Tuning a nanobody against a VbhA antitoxin domain

The target is an antitoxin VbhA domain-containing protein from Planctomycetia: MAPVAVSQHRQVLDRFLNPVRDILTPEVAQAIADLRADPITQQRIEDLADRHHEGQLSPDELAEYEALVNGANVMAVLQAKARSVLTRSKTP

The starting binder is a nanobody (VHH): EVKLVESGGGLVQPGGSLRLSCAASGSKFILPIMGWYRQTPGKQRDLVADISNNGDTDYGDSVKGRFTISRDNTKNTVYLQMNSLKPEDTAVYYCYGLDAGLGDYWGQGTQVTVSS

A model of the two together, with the target as the first chain:
């Protein structure tokens, strides 16, 4: 089963999230960059991902997996923005 | 557990080119962000480039126009094509991957040396 790229529109997320860079202090940016899901959620993500790879998710589990993927993508973009504040890397 | 393995570093003359590769193993997730940082002795790691799973890129100012990042999501692998290399590009290059619910991951680093 091919990977699902459902919420892979980083360009749209960038338009919404770029202003966050202007308000982050280094301390808050570091805290954002360090955010992690709790261990139970981490284990759930890994289980769903394994079973998704094998085509073994129920419809409810597939919906949960897609929501987790969407959330992970949003969080990853936000964390990348926070890292740019910390490194002072700028791309116009 | 996700592991990142870099390859492709080495010694090259100024003006030369190298291509770095980094494969992520152990993840059933396409990592939302993969990329490269570099570090010279005594300094913090600096962003070289990153790329999202939909192909959007970000580059450090000093490498823009000379380096190109790309990825193959079917292999969970990121590549960095480094052209027009300068002595100031000499550094250890670290692959990184960001999985926003599970953490960030770093490779062991690969040395790139640009010297005549």
């Amino acid at each position: 089963m091919a990977p699902v790229a459902v919420s892979q529109h980083r360009q749209v997320l960038d338009r919404f999230l770029n202003p966050v860079r202007d308000i982050l202090t280094p301390e808050v940016a570091q805290a954002i960059a360090d955010l992690r899901a709790d261990p139970i959620t981490q284990q759930r993500i890994e289980d769903l991902a394994d079973r998704h790879h094998e085509g073994q998710l129920s419809p409810d589990e597939l919906a949960e997996y897609e929501a987790l993927v969407n959330g992970a993508n949003v969080m990853a973009v936000l964390q990348a923005k926070a890292r740019s504040v910390l490194t002072r890397s700028k791309t116009p | 557990e996700v592991k990142l393995v870099e390859s492709g570093g080495g010694l090259v003359q100024p003006g030369g080119s190298l291509r770095l590769s980094c494969a992520a193993s152990g993840s059933k997730f396409i990592l939302p962000i993969m990329g490269w940082y570099r570090q010279t002795p005594g300094k913090q790691r600096d962003l070289v480039a990153d790329i999202s799973n939909n192909g959007d890129t970000d580059y450090g100012d000093s490498v823009k126009g000379r380096f190109t990042i790309s990825r193959d999501n079917t292999k969970n692998t990121v590549y960095l094509q480094m052209n027009s290399l300068k002595p100031e590009d000499t550094a250890v290059y670290y692959c990184y991957g960001l999985d926003a619910g599970l953490g960030d991951y770093w490779g062991q680093g690969t040395q790139v040396t640009v010297s005549s």

The site is mostly helical, taking in target residues around Arg10 to Arg21, Gln42 to Asp50 and Ala72 to Arg88, plus a loop from Leu35 to Ala37. Both chains are numbered sequentially, with no antibody scheme. All structures and binding outcomes here are computer predictions, not measurements. Each round mutates the working design, the best so far, and is judged against it.

1. What does A100I do in CDR3? The starting nanobody cannot be placed reliably, so Ala100 has no contacts to compare. The mutation is predicted to boost binding and enters the working design. Ile100 rests against the target's Ile45, Val69 and Ala72, a nonpolar patch that probably gives the larger side chain a foothold.

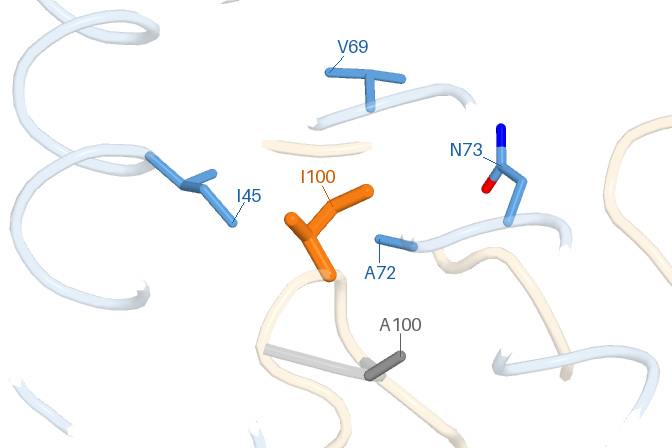
A100I near target Ile45, Val69 and Ala72, with the old binder laid onto the new pose, the old side chain gray, the new one orange and target residues blue. In every panel, a dashed line is a polar contact in that particular model; the text counts only contacts that most of the models share.

2. How do N53H, G101T and L102A fare together? Asn53 hydrogen-bonds to target Asn73, Gly101 pairs backbones with target Ala37, and Leu102 contacts target Arg36 and Met75. The variant is inferior by the score and is dropped. It has no dependable pose, so disruption along the target's loop is only a possible cause.

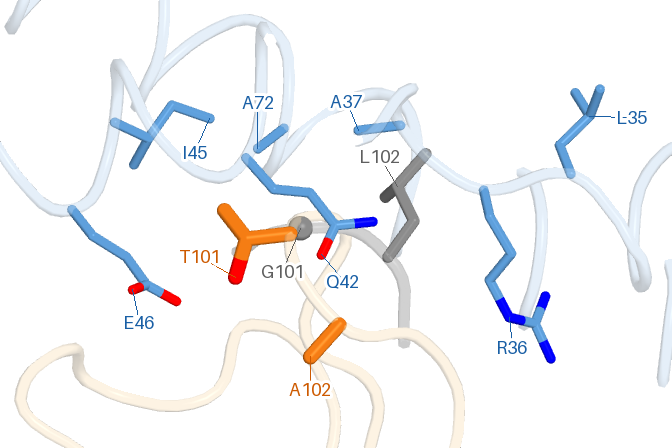
L102A and G101T laid onto the earlier pose, beside target Leu35, Arg36 and Ala37.

3. What about D58Q, Y96E and I100M? Asp58 forms a salt bridge with target Arg21, Tyr96 leans on target Arg83, and Ile100 covers its nonpolar patch. By the model, this variant is far less likely to bind. It cannot be placed with confidence; neutralizing Asp58 may contribute, but the three effects are inseparable.

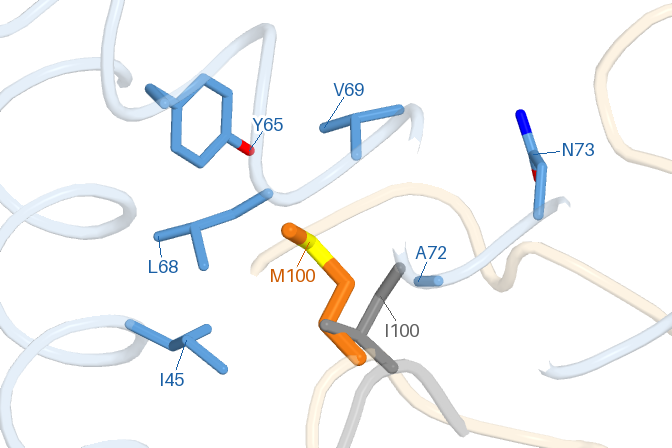
I100M among target Ile45, Tyr65, Val69 and Ala72.

4. Where do I33V, L98I and G101F lead? Ile33 touches target Ala76 and Ala80, Leu98 also meets Ala76, and Gly101 has its backbone bond to target Ala37. The trio is superior by the score and is kept. The pose shifts: Val33 meets target Ala76 and Val77, Ile98 meets Gln79 and Ala80, and Phe101 spreads over Ala37, Gln42, Ile45 and Ala72. Binder Ile100 takes over the bond to Ala37. The new ring plausibly buries surface that glycine cannot, though no mutation is tested alone.

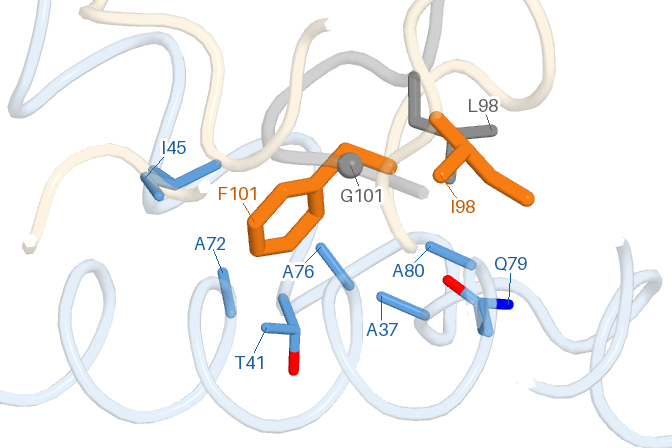
G101F and L98I with target Ala37, Ile45, Ala72, Gln79 and Ala80.

5. What happens with I98T and I100M? Ile98 lies against target Gln79 and Ala80, while Ile100 now touches target Arg36, Ala37, Ala72 and Met75. The pair is predicted to diminish binding and is set aside. Met100 keeps the backbone bond to Ala37, but Thr98 only grazes the helix, which suggests that lost packing at 98 is a cost.

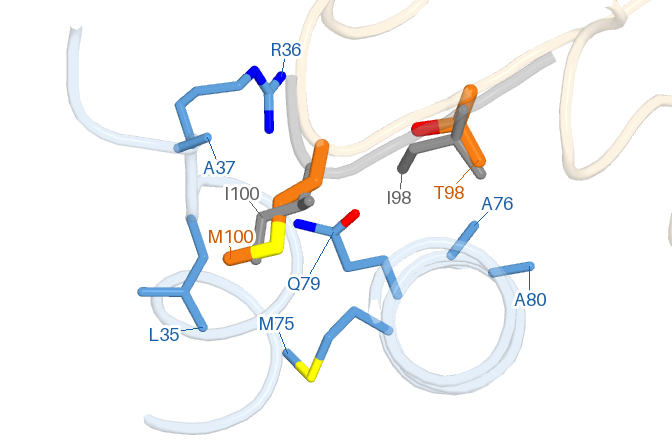
I100M and I98T with target Arg36, Ala37, Met75 and Gln79.

6. What does I100G do on its own? It removes the side chain from a residue touching target Arg36, Ala37, Ala72 and Met75. The score is essentially unchanged, and Ile100 stays. Gly100 makes only glancing contacts, but binder Phe101 picks up the backbone bond to Ala37 and binder Phe29 reaches target Tyr65. Other residues seem able to compensate in this design.

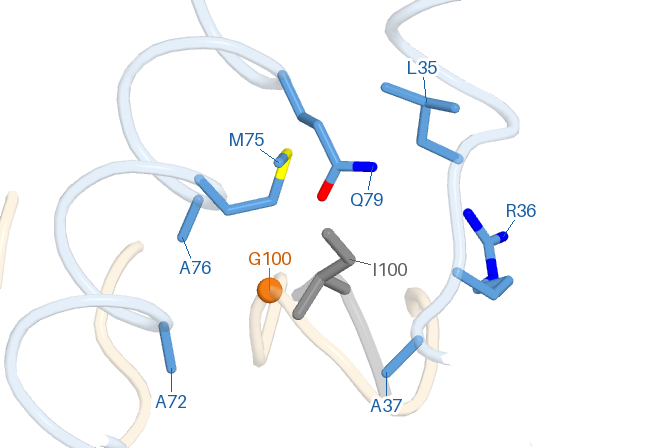
I100G with target Arg36, Ala37, Ala72 and Met75.

7. How does the design respond to D58V, Y59Q and D104S? Asp58 forms salt bridges with target Arg21 and Lys81, Asp104 forms one with target Arg83, and Tyr59 has no consistent partner. Predicted binding diminishes sharply. No reliable pose emerges, and removing two acids that face basic residues is a reasonable explanation.

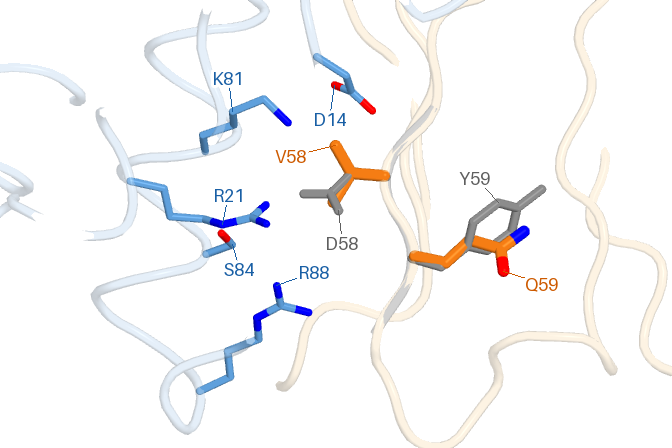
D58V and Y59Q laid onto the earlier pose, near target Arg21, Lys81 and Ser84.

8. What comes of V33P with F101I? Val33 sits on target Ala76 and Val77, and Phe101 covers target Ala37, Gln42, Ile45 and Ala72. The result is far inferior by the score. With no trustworthy pose, the cause is open: proline could distort the CDR1 backbone, and isoleucine offers less surface than the ring.

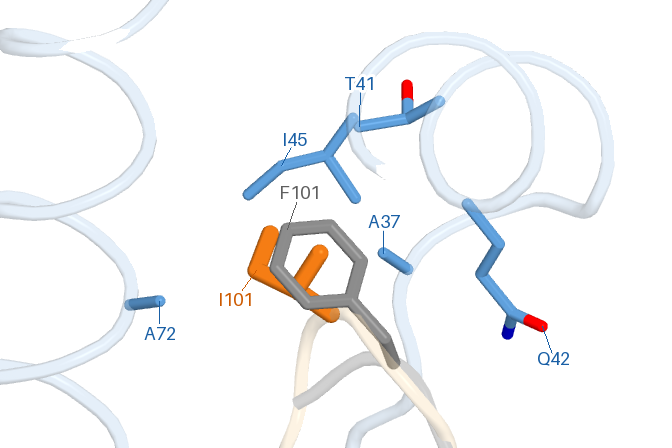
F101I with target Ala37, Gln42, Ile45 and Ala72.

9. And I98T by itself? Ile98 again starts against target Gln79 and Ala80. The model rates this variant less likely to bind. Thr98 settles on target Ala76 instead, and a new salt bridge from binder Asp104 to target Arg36 does not make up the difference. A smaller, more polar side chain probably suits this alanine-rich face less well.

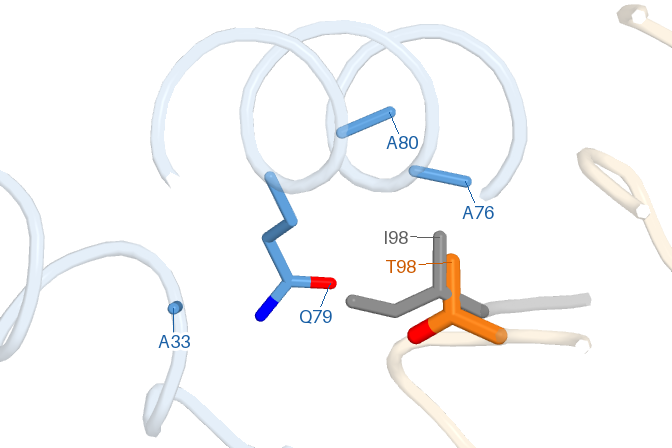
I98T beside target Ala76, Gln79 and Ala80.

10. What does I98F do at the same spot? An aromatic ring replaces the isoleucine touching target Gln79 and Ala80. This single mutation is predicted to diminish binding greatly, so Ile98 remains. The nanobody loses its well-defined placement. Being hydrophobic is evidently not enough, and the ring may be too bulky to fit against the helix.

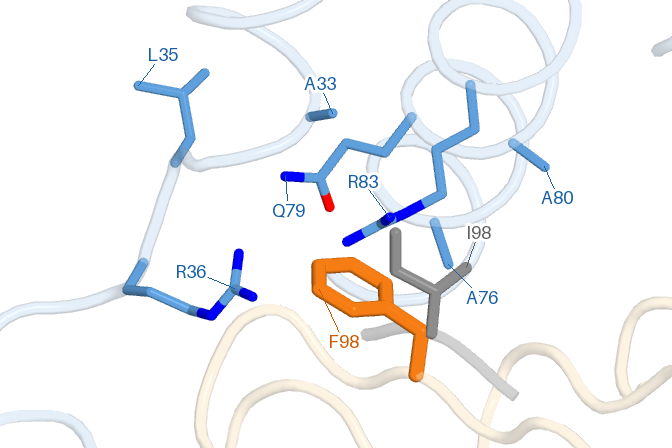
I98F with target Leu35, Ala76, Gln79, Ala80 and Arg83.

11. How do D56E and I100Q play out? Asp56 hydrogen-bonds to the target backbone from Gln11 to Leu13, close to the like-charged Asp14, while Ile100 contacts the target's loop, Ala72 and Met75. By the model, binding becomes more likely, and both mutations carry forward. Glu56 lies against target Arg10 and Leu13, perhaps easing repulsion through its longer reach. Gln100 makes little contact, while binder Phe101 gains the Ala37 backbone bond and touches target Glu46. Either mutation could be responsible.

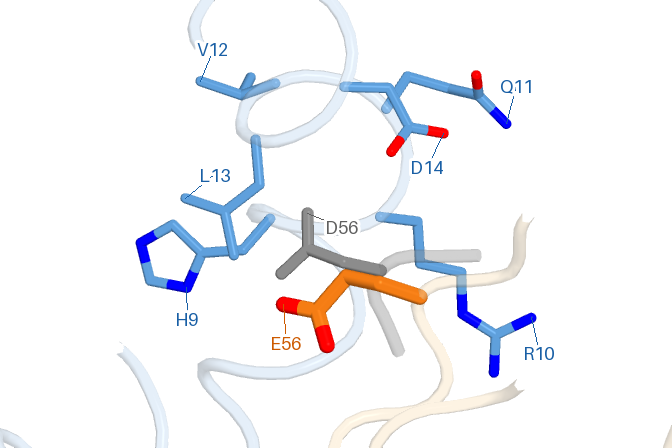
D56E with target Arg10, Gln11, Leu13 and Asp14.

12. What follows from Y96N, F101W and D104N? Tyr96 skims target Ala80, Phe101 rests on target Gln42, Ile45 and Glu46, and Asp104 bridges target Arg36 and Arg83. By the score, the combination is far inferior. Trp101 keeps the backbone bond but leaves Ile45, Asn96 has no stable contact, and Asn104 trades both salt bridges for hydrogen bonds to target Gln79 and Arg83. The lost charge pairing is a likely contributor.

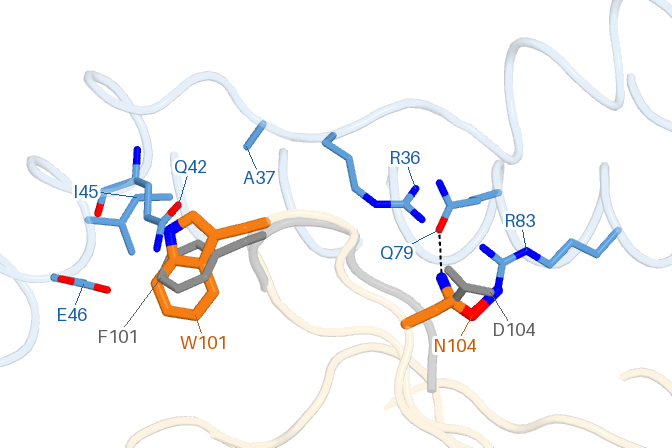
F101W and D104N with target Arg36, Gln42, Ile45 and Arg83.

13. What is the effect of two leucines, P32L and N54L? Pro32 nestles against target Asn73 and Ala76, and Asn54 has no regular partner. The variant is much less likely to bind, by the model. It yields no convincing pose, so contacts cannot explain the result.

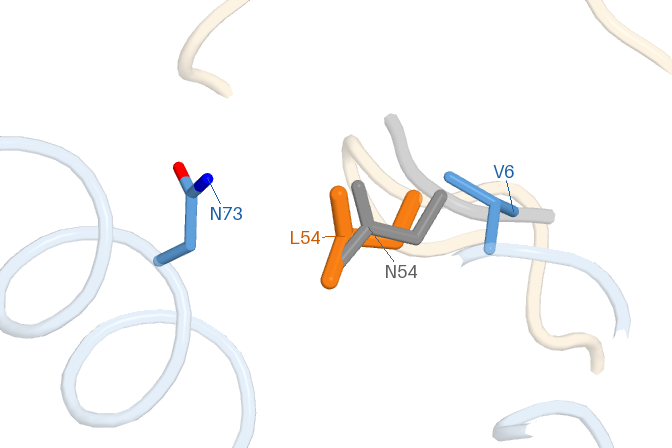
N54L laid onto the earlier pose, with target Val6 and Asn73.

14. How about P32K, D50S and L102I? Pro32 touches target Asn73 and Ala76, the binder's Asp50 brushes target Ala80, and Leu102 lies on target Leu35, Met75 and Ala76. Predicted binding holds about level, and the working design stands. Lys32 keeps proline's partners and hydrogen-bonds to Asn73, Ser50 makes no lasting contact, and Ile102 meets target Ala72, Met75 and Gln79. Comparable packing may explain the tie.

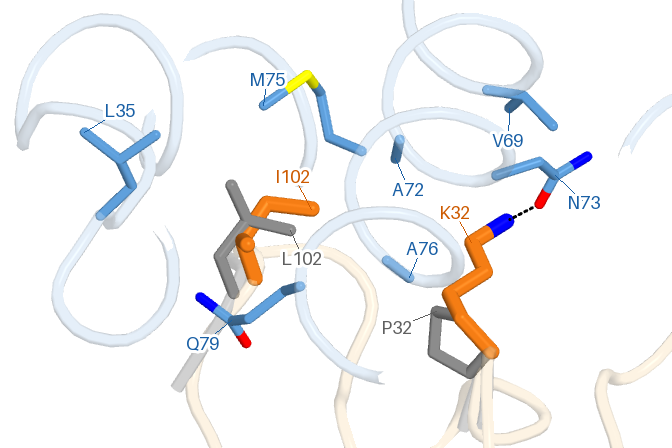
L102I and P32K with target Ala72, Asn73, Met75 and Gln79.

15. What do S52D, D58E and L102A bring? Ser52 lightly touches target Val77, Asp58 pairs with target Arg21, and Leu102 covers target Leu35, Met75 and Ala76. Together they are predicted to diminish binding substantially. Glu58 keeps its salt bridge and Asp52 adds one to target Arg10, but Ala102 merely grazes target Arg36. The missing leucine packing looks like the main cost, though it is not isolated.

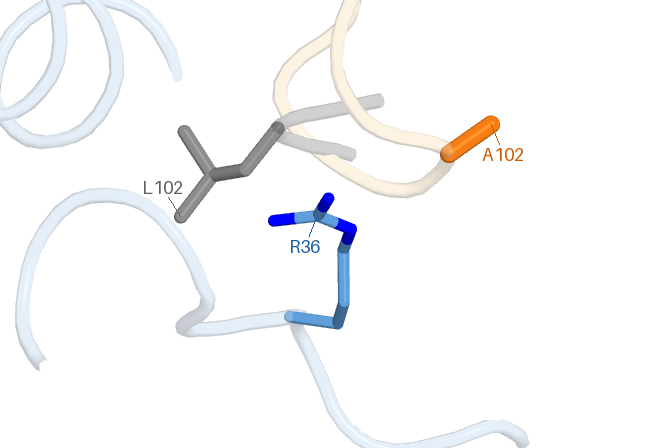
L102A beside target Arg36, with the old binder laid onto the new pose.

16. How do N54Y, G55T and I98Q compare? Asn54 lacks a steady partner, Gly55 skims target Val6 and Arg10, and Ile98 rests on target Ala76, Gln79 and Ala80. This set proves far inferior by the score. Tyr54 reaches Arg10, Thr55 makes no stable contact, and Gln98 hydrogen-bonds along the helix, while binder Leu102 loses Ala76. Polar groups must shed water to enter an interface, and the new bonds may not repay that cost.

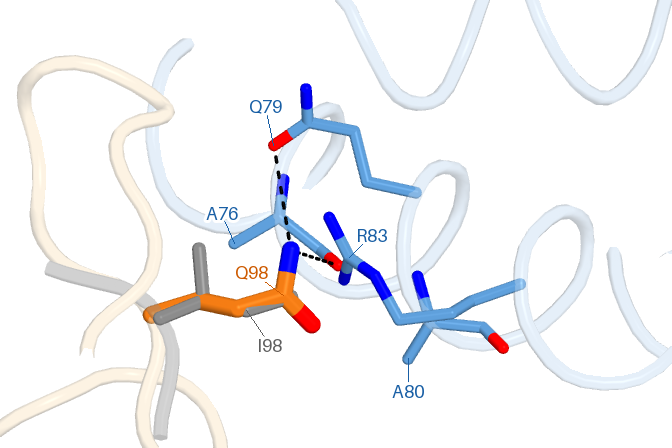
I98Q with target Ala76, Gln79, Ala80 and Arg83.

17. What changes with S52T, Q100I and G103R? All three old residues make faint target contacts: Ser52 with Val77, Gln100 with Ile45 and Ala72, and Gly103 with Arg36. The mutations are predicted to boost binding and join the working design. Thr52 presses on Val77 and hydrogen-bonds to target Asp14. Nearby, binder Asn54 also bonds to Asp14, and binder Glu56 gains a salt bridge with target Arg15. Ile100 and Arg103 hardly engage, so this CDR2 network is the likeliest source of the gain.

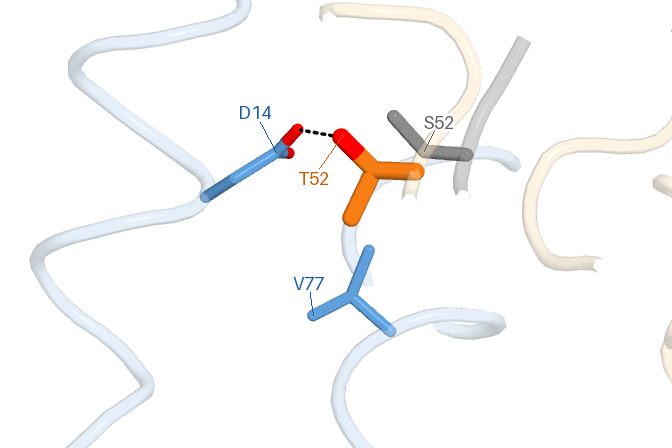
S52T with target Asp14 and Val77.

18. Where do F29L, D58N and L102D take the design? Phe29 touches target Ile45 and Ala49, Asp58 bridges target Arg21 and Lys81, and Leu102 contacts target Leu35, Arg36, Met75 and Ala76. The model finds binding far less likely. There is no reliable pose to inspect, but losing an acid beside basic residues and adding one at a largely nonpolar patch could both hurt.

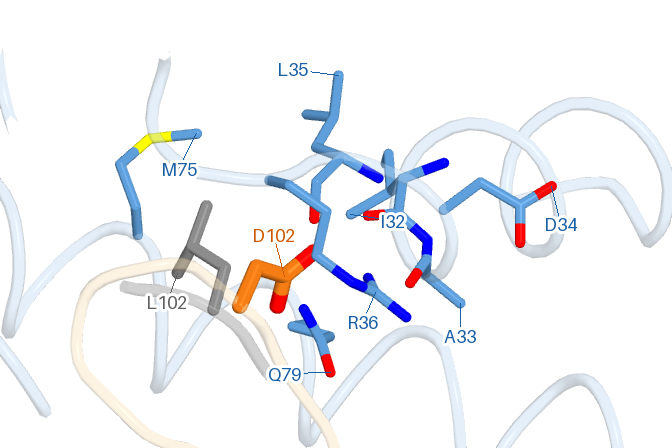
L102D laid onto the earlier pose, near target Leu35, Arg36 and Met75.

19. What results from L31P and N54L? Leu31 has no persistent contact, while Asn54 hydrogen-bonds to target Asp14 and the backbone of Arg10. The pair is inferior by the score and is not kept. Pro31 also finds no steady partner, Leu54 only brushes Arg10, and binder Thr52 loses its hold on Asp14. Leucine's side chain cannot hydrogen-bond, which probably unravels the network.

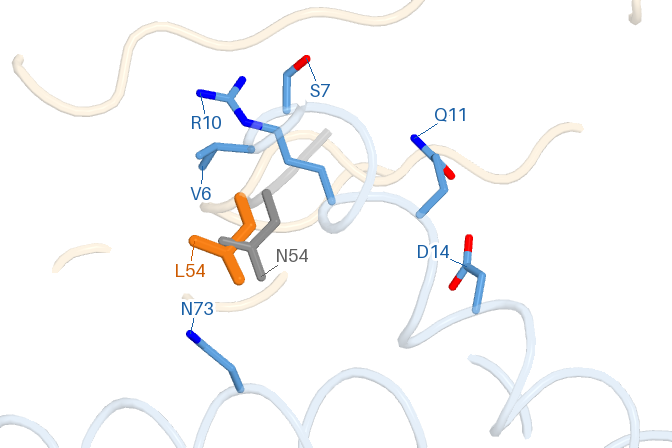
N54L with target Arg10, Gln11 and Asp14.

The best design overall comes from round 17 and is far superior to the start by the score, with a confidently predicted interface. It carries I33V, S52T, D56E, L98I, A100I, G101F and G103R: EVKLVESGGGLVQPGGSLRLSCAASGSKFILPVMGWYRQTPGKQRDLVADITNNGETDYGDSVKGRFTISRDNTKNTVYLQMNSLKPEDTAVYYCYGIDIFLRDYWGQGTQVTVSS

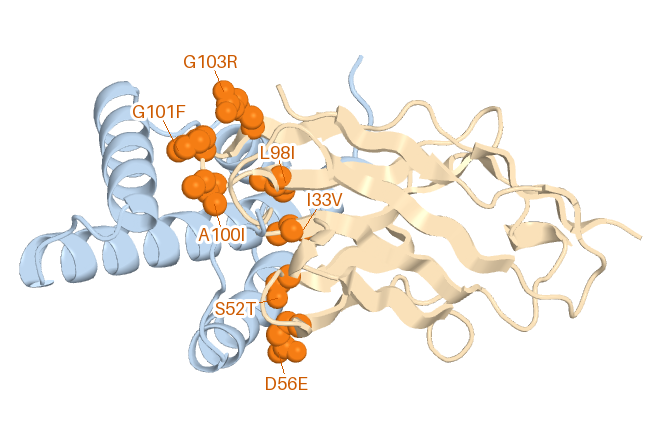
The whole final complex, with the target pale blue, the binder pale orange and side chains that differ from the start as orange spheres.

Against this target, the predictions favor a closely fitted hydrophobic center. That means isoleucine at binder position 98 against target Ala76 to Ala80, phenylalanine at 101 over Gln42 and Ile45, and leucine or perhaps isoleucine at 102 against Met75, with the CDR3 backbone bonded to the target's loop. Binder Phe29, Pro32 and Val33 extend the packing. Position 100 appears tolerant once the pose has shifted and Phe101 is present.

Around that center, the model prefers matched charges and hydrogen bonds. Binder Asp58 faces target Arg21 and Lys81, Asp104 faces Arg36 and Arg83, Glu56 faces Arg15, and Lys28 faces Asp50. Small polar residues at binder positions 52 and 54 engage target Asp14, while framework Tyr37 and Gln44 bond to the target backbone at Ser84 and Thr87.

The clearest things to avoid are threonine and phenylalanine at 98, each tested alone. The predictions also disfavor alanine or aspartate at 102, leucine at 54, and replacing Asp58, Phe101 or Asp104, although that evidence comes from combined mutations.